Designing a nanobody against a GreA/GreB domain protein

The target was a protein from a Verrucomicrobiota bacterium containing a GreA/GreB transcription elongation factor C-terminal domain.

Target sequence: MSRAFVREDVDPPERSGRKRSASGLPPGAVNYITARGAARLQAELAGSCAVGDKSERTTELKRILGSVKIVEPPDGSSKSVSFGATVSLRDPHDKTETHTIVGVDELDLEPDAVSWISPLGKALLASQLGDRITLEDGRTVKIVKIE

The binder was a nanobody, numbered here sequentially along its chain.

Starting design: QVQLQESGGGLVQAGGSLRLSCAASGGTISDYNMAWFRQAPGKAREFAAGIVVIPNVTDYEDSVKGRFTISRDNAKNTMYLQMNSLKPEDTAVYYCAARVSDPFYPDWSDKNFDYWGKGTQVTVSS

The two are predicted to dock like this:
């Protein structure tokens, strides 16, 4: 049985046509979004409103933007992984991969996005520069850069 | 059981700056959501600033946003509150507080915090 970090990734139509929103979060959870992600959604909504678009996407954008808490970038000096950070991981074979920890409503907007509520996102957010993490595929990787 | 000790309070002129520290012992601060509360004379204790450990984000009461910065140094097991552009209405006893982290809606009510420091006085003269 495969355990992907984000189960929504195995439901292809919902990524392109209909996005999970804050209702997919645990009860009482805050719907965090990066400042960059919020700006992208705000720009998309503004464009849709300018041409009078009343699609399901436009309605969903209004609901999302009414529910999110926008997270400003941290001051940049912390060694701890924060919401919105891009983390570089190095595996035992000296290969690197990157992940950017974001809110659930911006996953399709960010390259290398990892949901903050996913197993990987939670593991990264509990970590600091130099820490080692065991990934779902069994590899032990090291955090070598936080930006 | 984590134990919390504030320091860095004092008297400062309006417009000045002050940095509070909250040293923790008996527990690791990265296991807790942490906050600063303040109690002005004759008033209820109120939330000022907090850190939600997962997803490692900060939150501020509106009257201090832009002037106060909460931070922590896990290596020193210490939380800080940098207070800039201080006003006489910032005069209060400042308390650090902790609760065991879990995914939650950030309800910064003092009733939700299990561990408290003894407080440090901040006085801002006009």
């Amino acid at each position: 049985m495969s355990r992907a970090f984000v189960r929504e990734d195995v439901d292809p139509p919902e990524r392109s046509g209909r996005k999970r929103s804050a209702s997919g979060l645990p009860p009482g959870a805050v719907n965090y979004i990066t400042a960059r992600g919020a700006a992208r959604l705000q720009a998309e909504l503004a464009g849709s409103c300018a041409v009078g678009d009343k699609s399901e996407r436009t309605t969903e954008l209004k609901r999302i933007l009414g529910s999110v808490k926008i997270v400003e970038p941290p001051d940049g000096s912390s060694k701890s992984v924060s919401f919105g950070a891009t983390v570089s991981l190095r595996d035992p074979h000296d290969k690197t991969e990157t992940h950017t920890i974001v809110g659930v409503d911006e996953l399709d907007l960010e390259p290398d996005a990892v949901s903050w509520i996913s197993p990987l996102g939670k593991a990264l957010l509990a970590s600091q520069l130099g820490d080692r993490i065991t990934l779902e595929d069994g590899r032990t990787v090291k955090i070598v850069k936080i930006e | 059981q984590v134990q919390l000790q504030e320091s860095g309070g004092g008297l400062v002129q309006a417009g000045g700056s002050l940095r509070l520290s909250c040293a923790a012992s008996g527990g690791t601060i990265s296991d807790y959501n942490m906050a600063w509360f303040r109690q002005a004379p004759g008033k209820a204790r109120e939330f000022a600033a907090g850190i939600v450990v997962i997803p490692n984000v900060t939150d501020y009461e509106d009257s201090v946003k832009g002037r106060f910065t909460i931070s922590r140094d896990n290596a020193k097991n210490t939380m800080y509150l940098q207070m800039n552009s201080l006003k006489p209405e910032d005069t209060a006893v400042y308390y650090c507080a902790a609760r065991v982290s879990d995914p939650f809606y950030p309800d910064w009510s003092d009733k939700n915090f299990d561990y408290w420091g003894k407080g440090t006085q901040v006085t801002v003269s006009s």

The starting site centred on the target's Tyr32, Phe83, Trp116 and Leu125, a largely hydrophobic patch covered by the binder's CDR2 loop. CDR3 lay beside it, along target residues Gly28 to Val30. All structures and binding effects described here were computed, not measured. Each mutant was built on the best design so far, called the working design, and compared with it.

The first mutant, Asn56 to Ser in CDR2 with Tyr105 to Leu in CDR3, was predicted to weaken binding. Asn56 had hydrogen bonded to the target's Ser82 and Val81 backbone, while Tyr105 lay against target residues 28 to 30. No reliable pose emerged, though the shorter serine may have been unable to reach those partners.

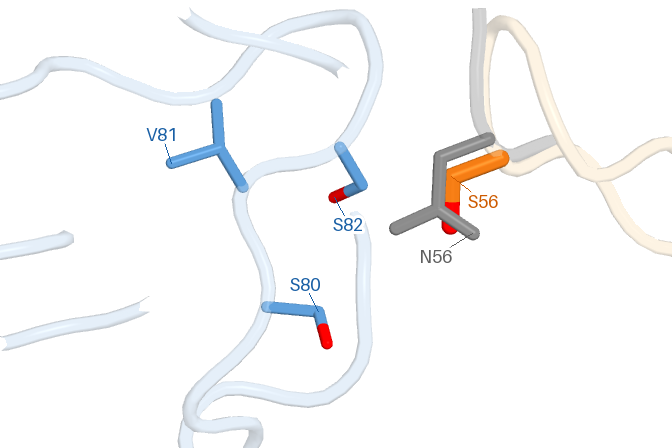
Asn56 to Ser near the target's Ser80, Val81 and Ser82, with the old side chain gray, the new one orange and target residues blue. In every panel, a dashed line is a polar contact in that particular model; the discussion ignores those that don't recur across predictions.

Pro55 to Arg in CDR2 with Tyr105 to Asn was predicted to be deleterious. Pro55 had nestled among the target's Tyr32, Phe83, Trp116 and Leu125, with a backbone hydrogen bond to Phe83. The mutant's placement was uncertain, and a long, charged arginine seemed ill suited to that nonpolar setting.

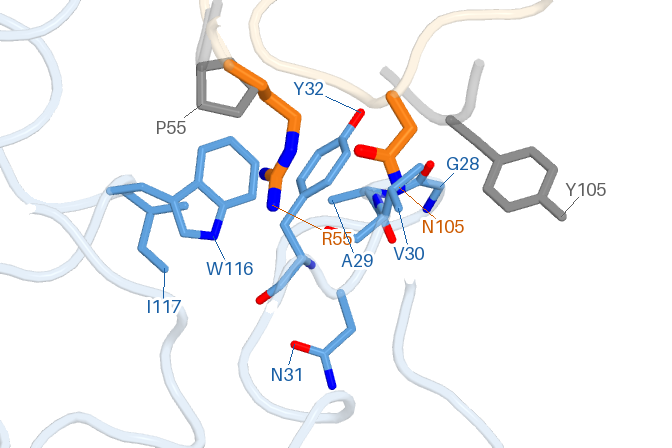
Pro55 to Arg and Tyr105 to Asn, laid onto the earlier pose, near the target's Gly28 to Tyr32, Trp116 and Ile117.

Ile54 to Tyr in CDR2 with Tyr105 to Phe was predicted to strengthen binding greatly. Ile54 had only grazed the target's Trp116. In a shifted pose, tyrosine packed against the target's Trp116, Lys122 and Leu125 and hydrogen bonded to the Trp116 backbone. Phe105 kept just a light touch on target Val30, which Pro106 left, while Phe104 reached target Pro27. The larger ring at 54 was the likelier source of the gain, though it was not tested alone. This became the working design.

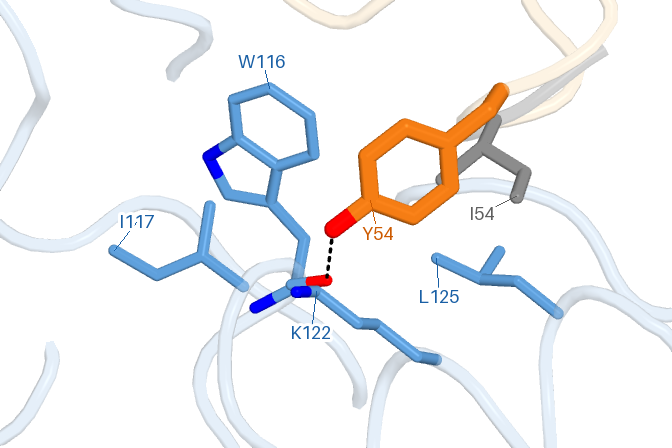
Ile54 to Tyr beside the target's Trp116, Ile117, Lys122 and Leu125.

A large loss of binding was predicted for Tyr54 to Glu with Phe104 to Lys in CDR3. Phe104 had rested on the target's Pro26, Pro27 and Gly28. Both substitutions traded aromatic packing for charge, which may explain why no dependable pose was found.

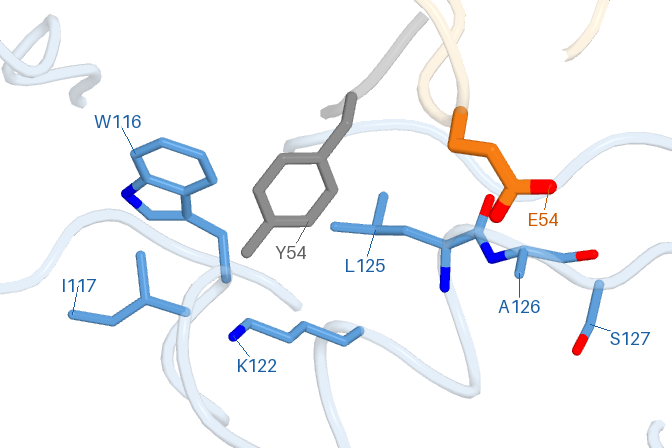
Tyr54 to Glu, laid onto the earlier pose, near the target's Trp116, Lys122 and Leu125.

Tyr54 to Arg with Asn56 to Ser was also predicted to be strongly deleterious. The model could not place this mutant with confidence. Arginine would have brought positive charge near the target's Lys122, and serine risked the hydrogen bond to the target's Val81.

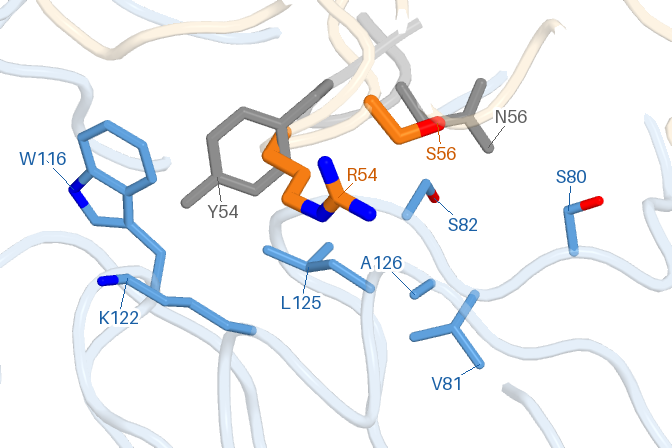
Tyr54 to Arg and Asn56 to Ser, with the target's Val81, Ser82, Trp116, Lys122 and Leu125.

Val52 to Thr in CDR2 with Pro103 to Trp in CDR3 was predicted to weaken binding sharply. Threonine, like valine, only brushed the target's Tyr32. Tryptophan packed on the target's Pro26 and Ile117, whereas proline had merely skimmed its Ala29. These contacts did not explain the loss.

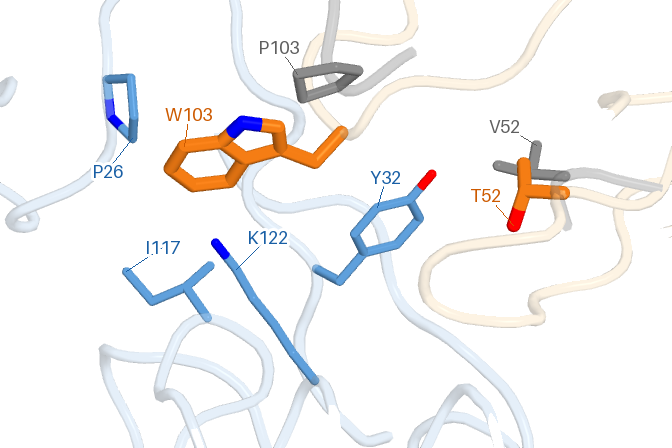
Val52 to Thr and Pro103 to Trp, with the target's Pro26, Tyr32, Ile117 and Lys122.

Pairing Tyr54 to Arg with Asp59 to Leu, both in CDR2, was predicted to be very damaging to binding. Besides removing the tyrosine ring, it eliminated the charge behind Asp59's salt bridge to the target's Lys69. The pose was unresolved, and either loss could have mattered.

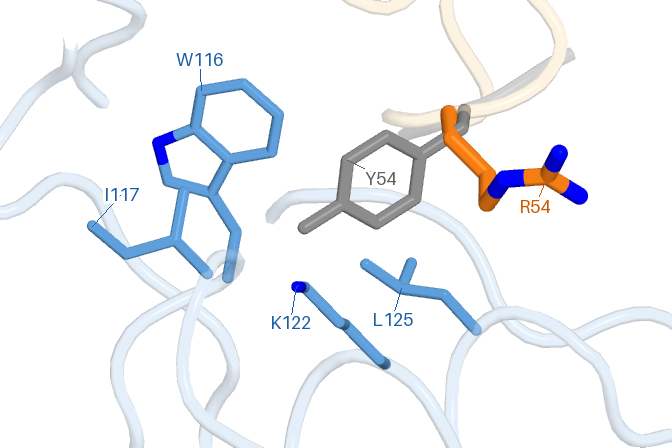
Tyr54 to Arg, laid onto the earlier pose, beside the target's Trp116, Ile117, Lys122 and Leu125.

For Tyr54 to Met with Pro55 to Tyr, the prediction was much weaker binding. Both new residues could pack against nonpolar surfaces, yet no convincing pose appeared. Shape probably mattered too, since proline had both fitted against the target's aromatic rings and restrained the binder's loop.

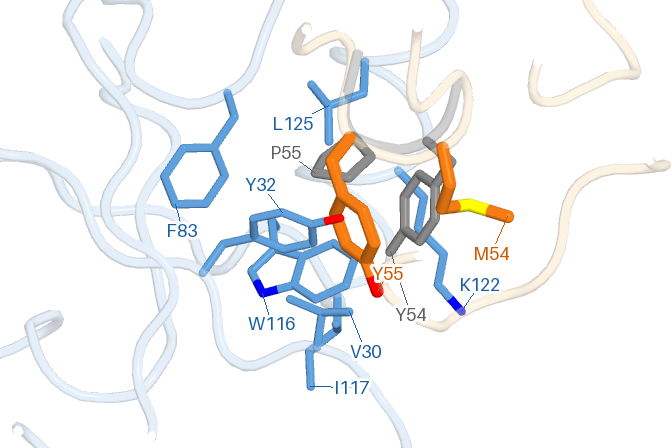
Tyr54 to Met and Pro55 to Tyr, laid onto the earlier pose, among the target's Tyr32, Phe83, Trp116 and Leu125.

Tyr54 to Glu with Pro55 to Phe was predicted to be highly deleterious. It too lacked a trustworthy pose. Glutamate might in principle have paired with the target's Lys122, but it offered no ring for packing, and phenylalanine may have crowded proline's niche.

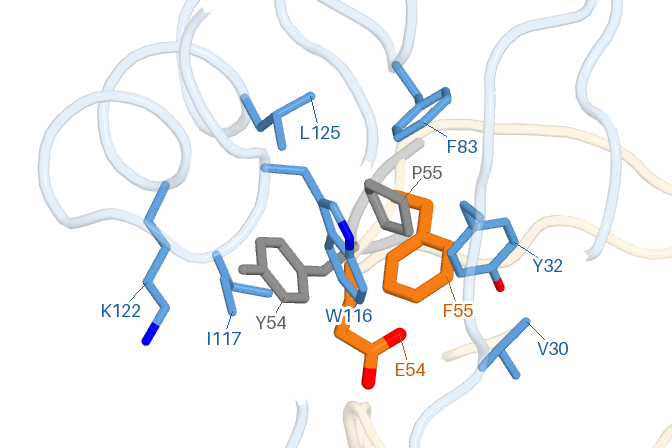
Tyr54 to Glu and Pro55 to Phe, laid onto the earlier pose, near the target's Tyr32, Phe83, Trp116 and Lys122.

Asn33 to Asp in CDR1 with Val57 to Ile in CDR2 was predicted to be beneficial. Position 33 made no lasting target contact in either form, and isoleucine kept valine's partners, the target's Tyr32, Val71 and Phe83. As the pose moved, Phe104 left target Pro27, gained target Leu25 and Ala29, and formed a backbone hydrogen bond with target Val30. The benefit may therefore have been indirect. Both substitutions joined the working design.

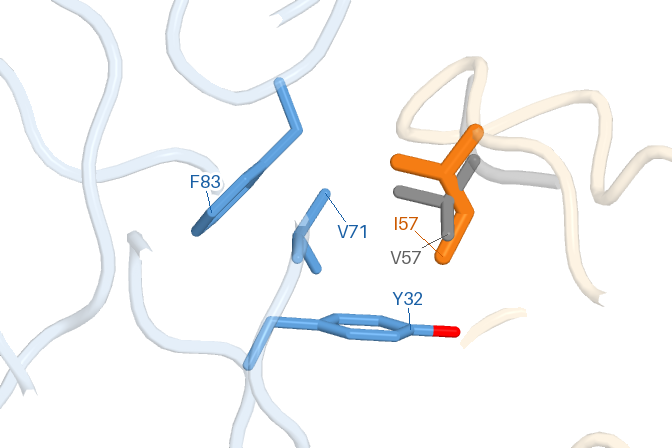
Val57 to Ile against the target's Tyr32, Val71 and Phe83.

Val52 to Ala with Phe105 to Val was predicted to weaken binding severely. Position 52 still just brushed the target's Tyr32. Phe105 had by then settled on the target's Pro26, Gly28 and Ala29, but valine made only glancing contacts along that loop. Phe104 also lost the target's Leu25, Val30 and Trp116, suggesting that the smaller residues supported CDR3 less well.

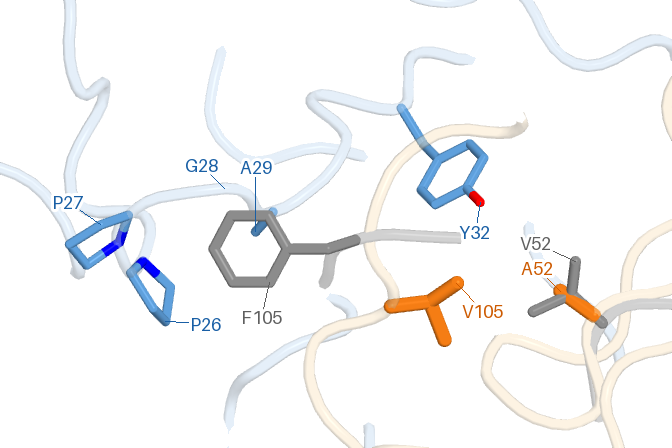
Val52 to Ala and Phe105 to Val, with the target's Pro26 to Ala29 and Tyr32.

Pro103 to Leu with Ser109 to Asn, both in CDR3, was predicted to be neutral. Proline had lightly touched the target's Val30, Tyr32 and Trp116. Leucine packed on the target's Ala4, Pro26 and Trp116 and made a backbone hydrogen bond to its Val30, while position 109 remained without steady contacts. Phe104 gained target Gly28 but gave up Leu25, Val30 and Trp116, so the changes may have cancelled. Neither substitution was kept.

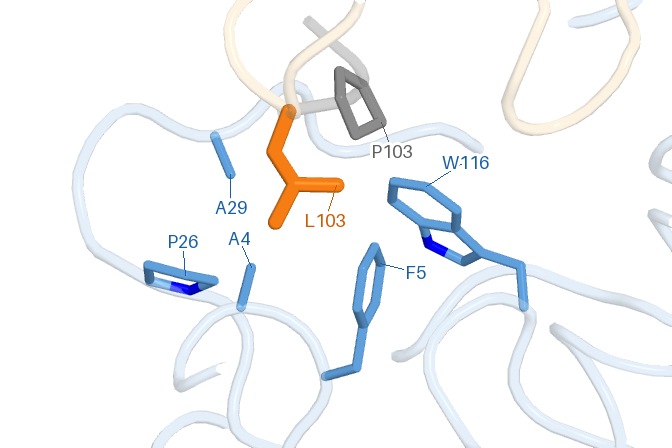
Pro103 to Leu near the target's Ala4, Phe5, Pro26, Ala29 and Trp116.

Binding was predicted to fall steeply with Pro55 to Lys and Pro103 to Gly. No pose could be assigned reliably. Lysine would have carried charge into the hydrophobic patch around the target's Phe83, and losing two prolines may have loosened both loops.

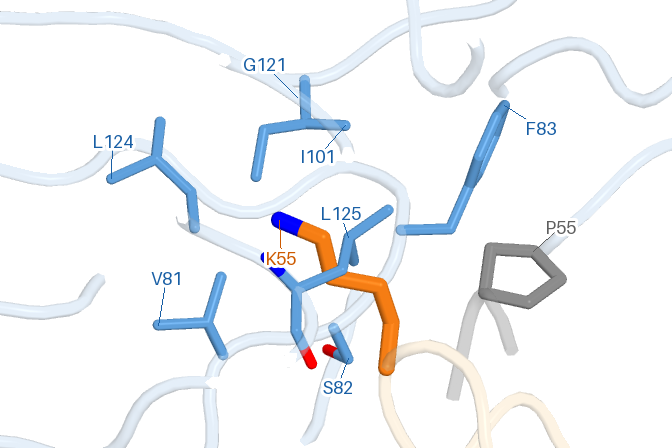
Pro55 to Lys, laid onto the earlier pose, near the target's Val81, Phe83, Leu124 and Leu125.

Phe104 to Leu with Phe105 to Glu was predicted to be deleterious. Phe104 had spanned the target's Leu25, Pro26, Ala29, Trp116 and Ile117, but in the altered pose leucine packed only on its Gly28. Glu105 left that loop for a salt bridge with the target's Arg18, which apparently did not repay the lost packing.

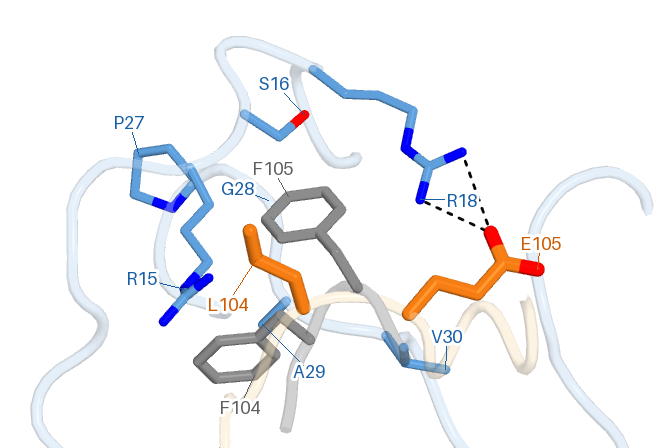
Phe104 to Leu and Phe105 to Glu, with the old binder laid onto the new pose, near the target's Arg18 and Pro27 to Val30.

Ile57 to Val with Pro103 to Met was predicted to leave binding about unchanged. Valine retained the target's Tyr32, Val71 and Phe83, and methionine reached beyond proline to pack on its Pro26, Ala29, Trp116 and Ile117. Phe104 again exchanged target Leu25, Val30 and Trp116 for Gly28, as though positions 103 and 104 competed for one surface. The working design stayed as it was.

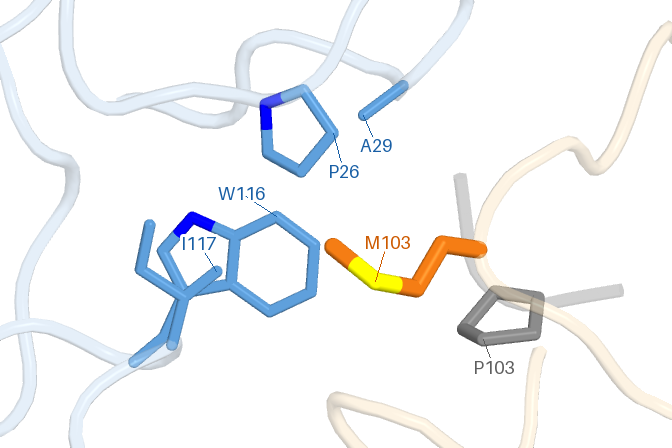
Pro103 to Met against the target's Pro26, Ala29, Trp116 and Ile117.

Tyr54 to Pro with Pro106 to Phe in CDR3 was predicted to weaken binding greatly. Pro106 had been resting on the target's Val30 again, and proline at 54 was unlikely to match tyrosine's reach toward the target's Lys122 and Leu125. With the pose in doubt, the two effects could not be separated.

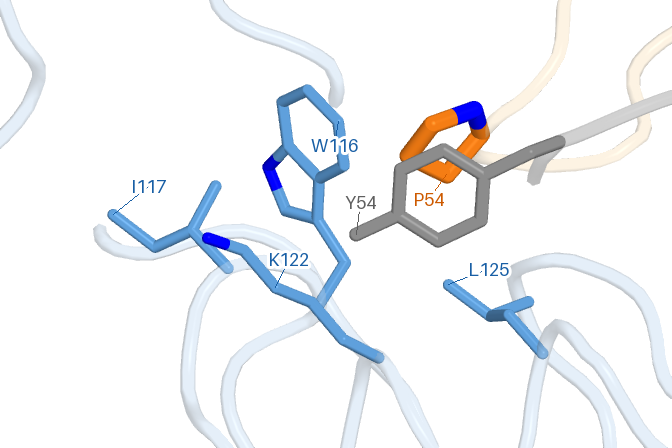
Tyr54 to Pro beside the target's Trp116, Ile117, Lys122 and Leu125.

Ser101 to Ala with Pro103 to Leu, both in CDR3, was predicted to strengthen binding. Position 101 had no steady target contact before or after, while leucine replaced proline's faint contacts with packing on the target's Pro26, Trp116, Ile117 and Lys122. The pose shifted, bringing the binder's Ser30 and Val53 onto target Ala126 and letting framework Arg72 hydrogen bond to the target's Leu125 backbone. Tyr54 and Pro55 lost their hydrogen bonds, and Pro55 left Leu125. Because Leu103 had been neutral alongside Asn109, the gain probably depended on its partner substitution. This became the working design.

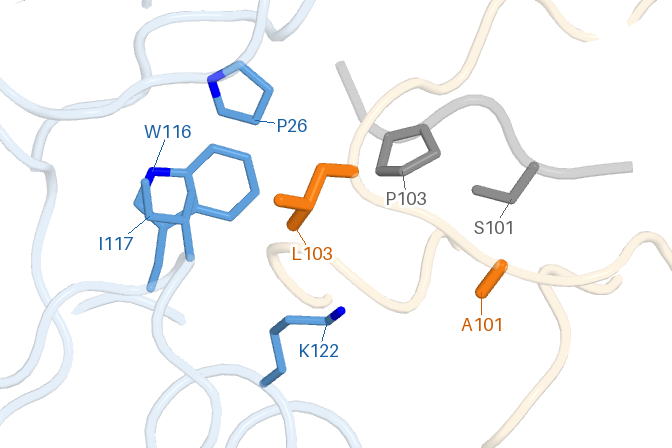
Ser101 to Ala and Pro103 to Leu, with the target's Pro26, Trp116, Ile117 and Lys122.

Tyr54 to Ile with Leu103 to Gly was predicted to be strongly deleterious. Both original side chains had packed on the target's Trp116 and Lys122. Shrinking them together probably stripped too much from that surface, and no reliable pose remained.

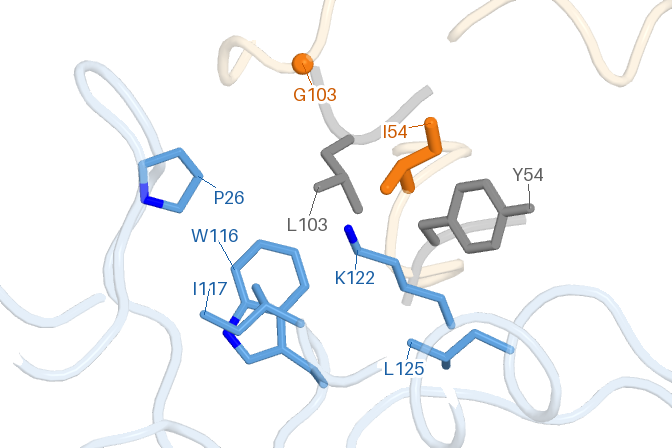
Tyr54 to Ile and Leu103 to Gly, with the target's Pro26, Trp116, Ile117, Lys122 and Leu125.

The best design overall carried Asn33 to Asp, Ile54 to Tyr, Val57 to Ile, Ser101 to Ala, Pro103 to Leu and Tyr105 to Phe. It had a confidently modelled interface and was predicted to bind far more strongly than the starting design.

Final design: QVQLQESGGGLVQAGGSLRLSCAASGGTISDYDMAWFRQAPGKAREFAAGIVVYPNITDYEDSVKGRFTISRDNAKNTMYLQMNSLKPEDTAVYYCAARVADLFFPDWSDKNFDYWGKGTQVTVSS

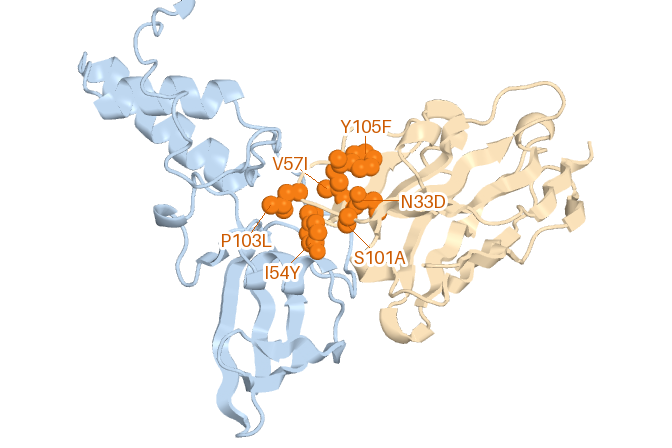
The final complex, with the target pale blue, the binder pale orange and side chains that differ from the start as orange spheres.

Substitutions always came in pairs, so lessons about single positions remained inferences. The predictions favored broad, mostly nonpolar coverage of the target's Trp116 and its neighbors. That meant an aromatic Tyr54 against the target's Trp116, Lys122 and Leu125, a compact Pro55 against its Tyr32, Phe83 and Trp116, and Leu103, accompanied by Ala101, against its Pro26, Ile117 and Lys122. They also favored rings at binder positions 104 and 105, although in the final pose Phe104 packed only on target Gly28.

Polar groups belonged around the edge. Asn56 hydrogen bonded to the target's Val81 backbone, framework Arg72 and Asn74 bonded to the target stretch from Leu125 to Asp131, and framework Asp73 formed a salt bridge with the target's Lys79. The predictions argued against charge at binder positions 54, 55 and 104, bulky rings at 55, glycine at 103, and replacing Val52 or shortening Asn56.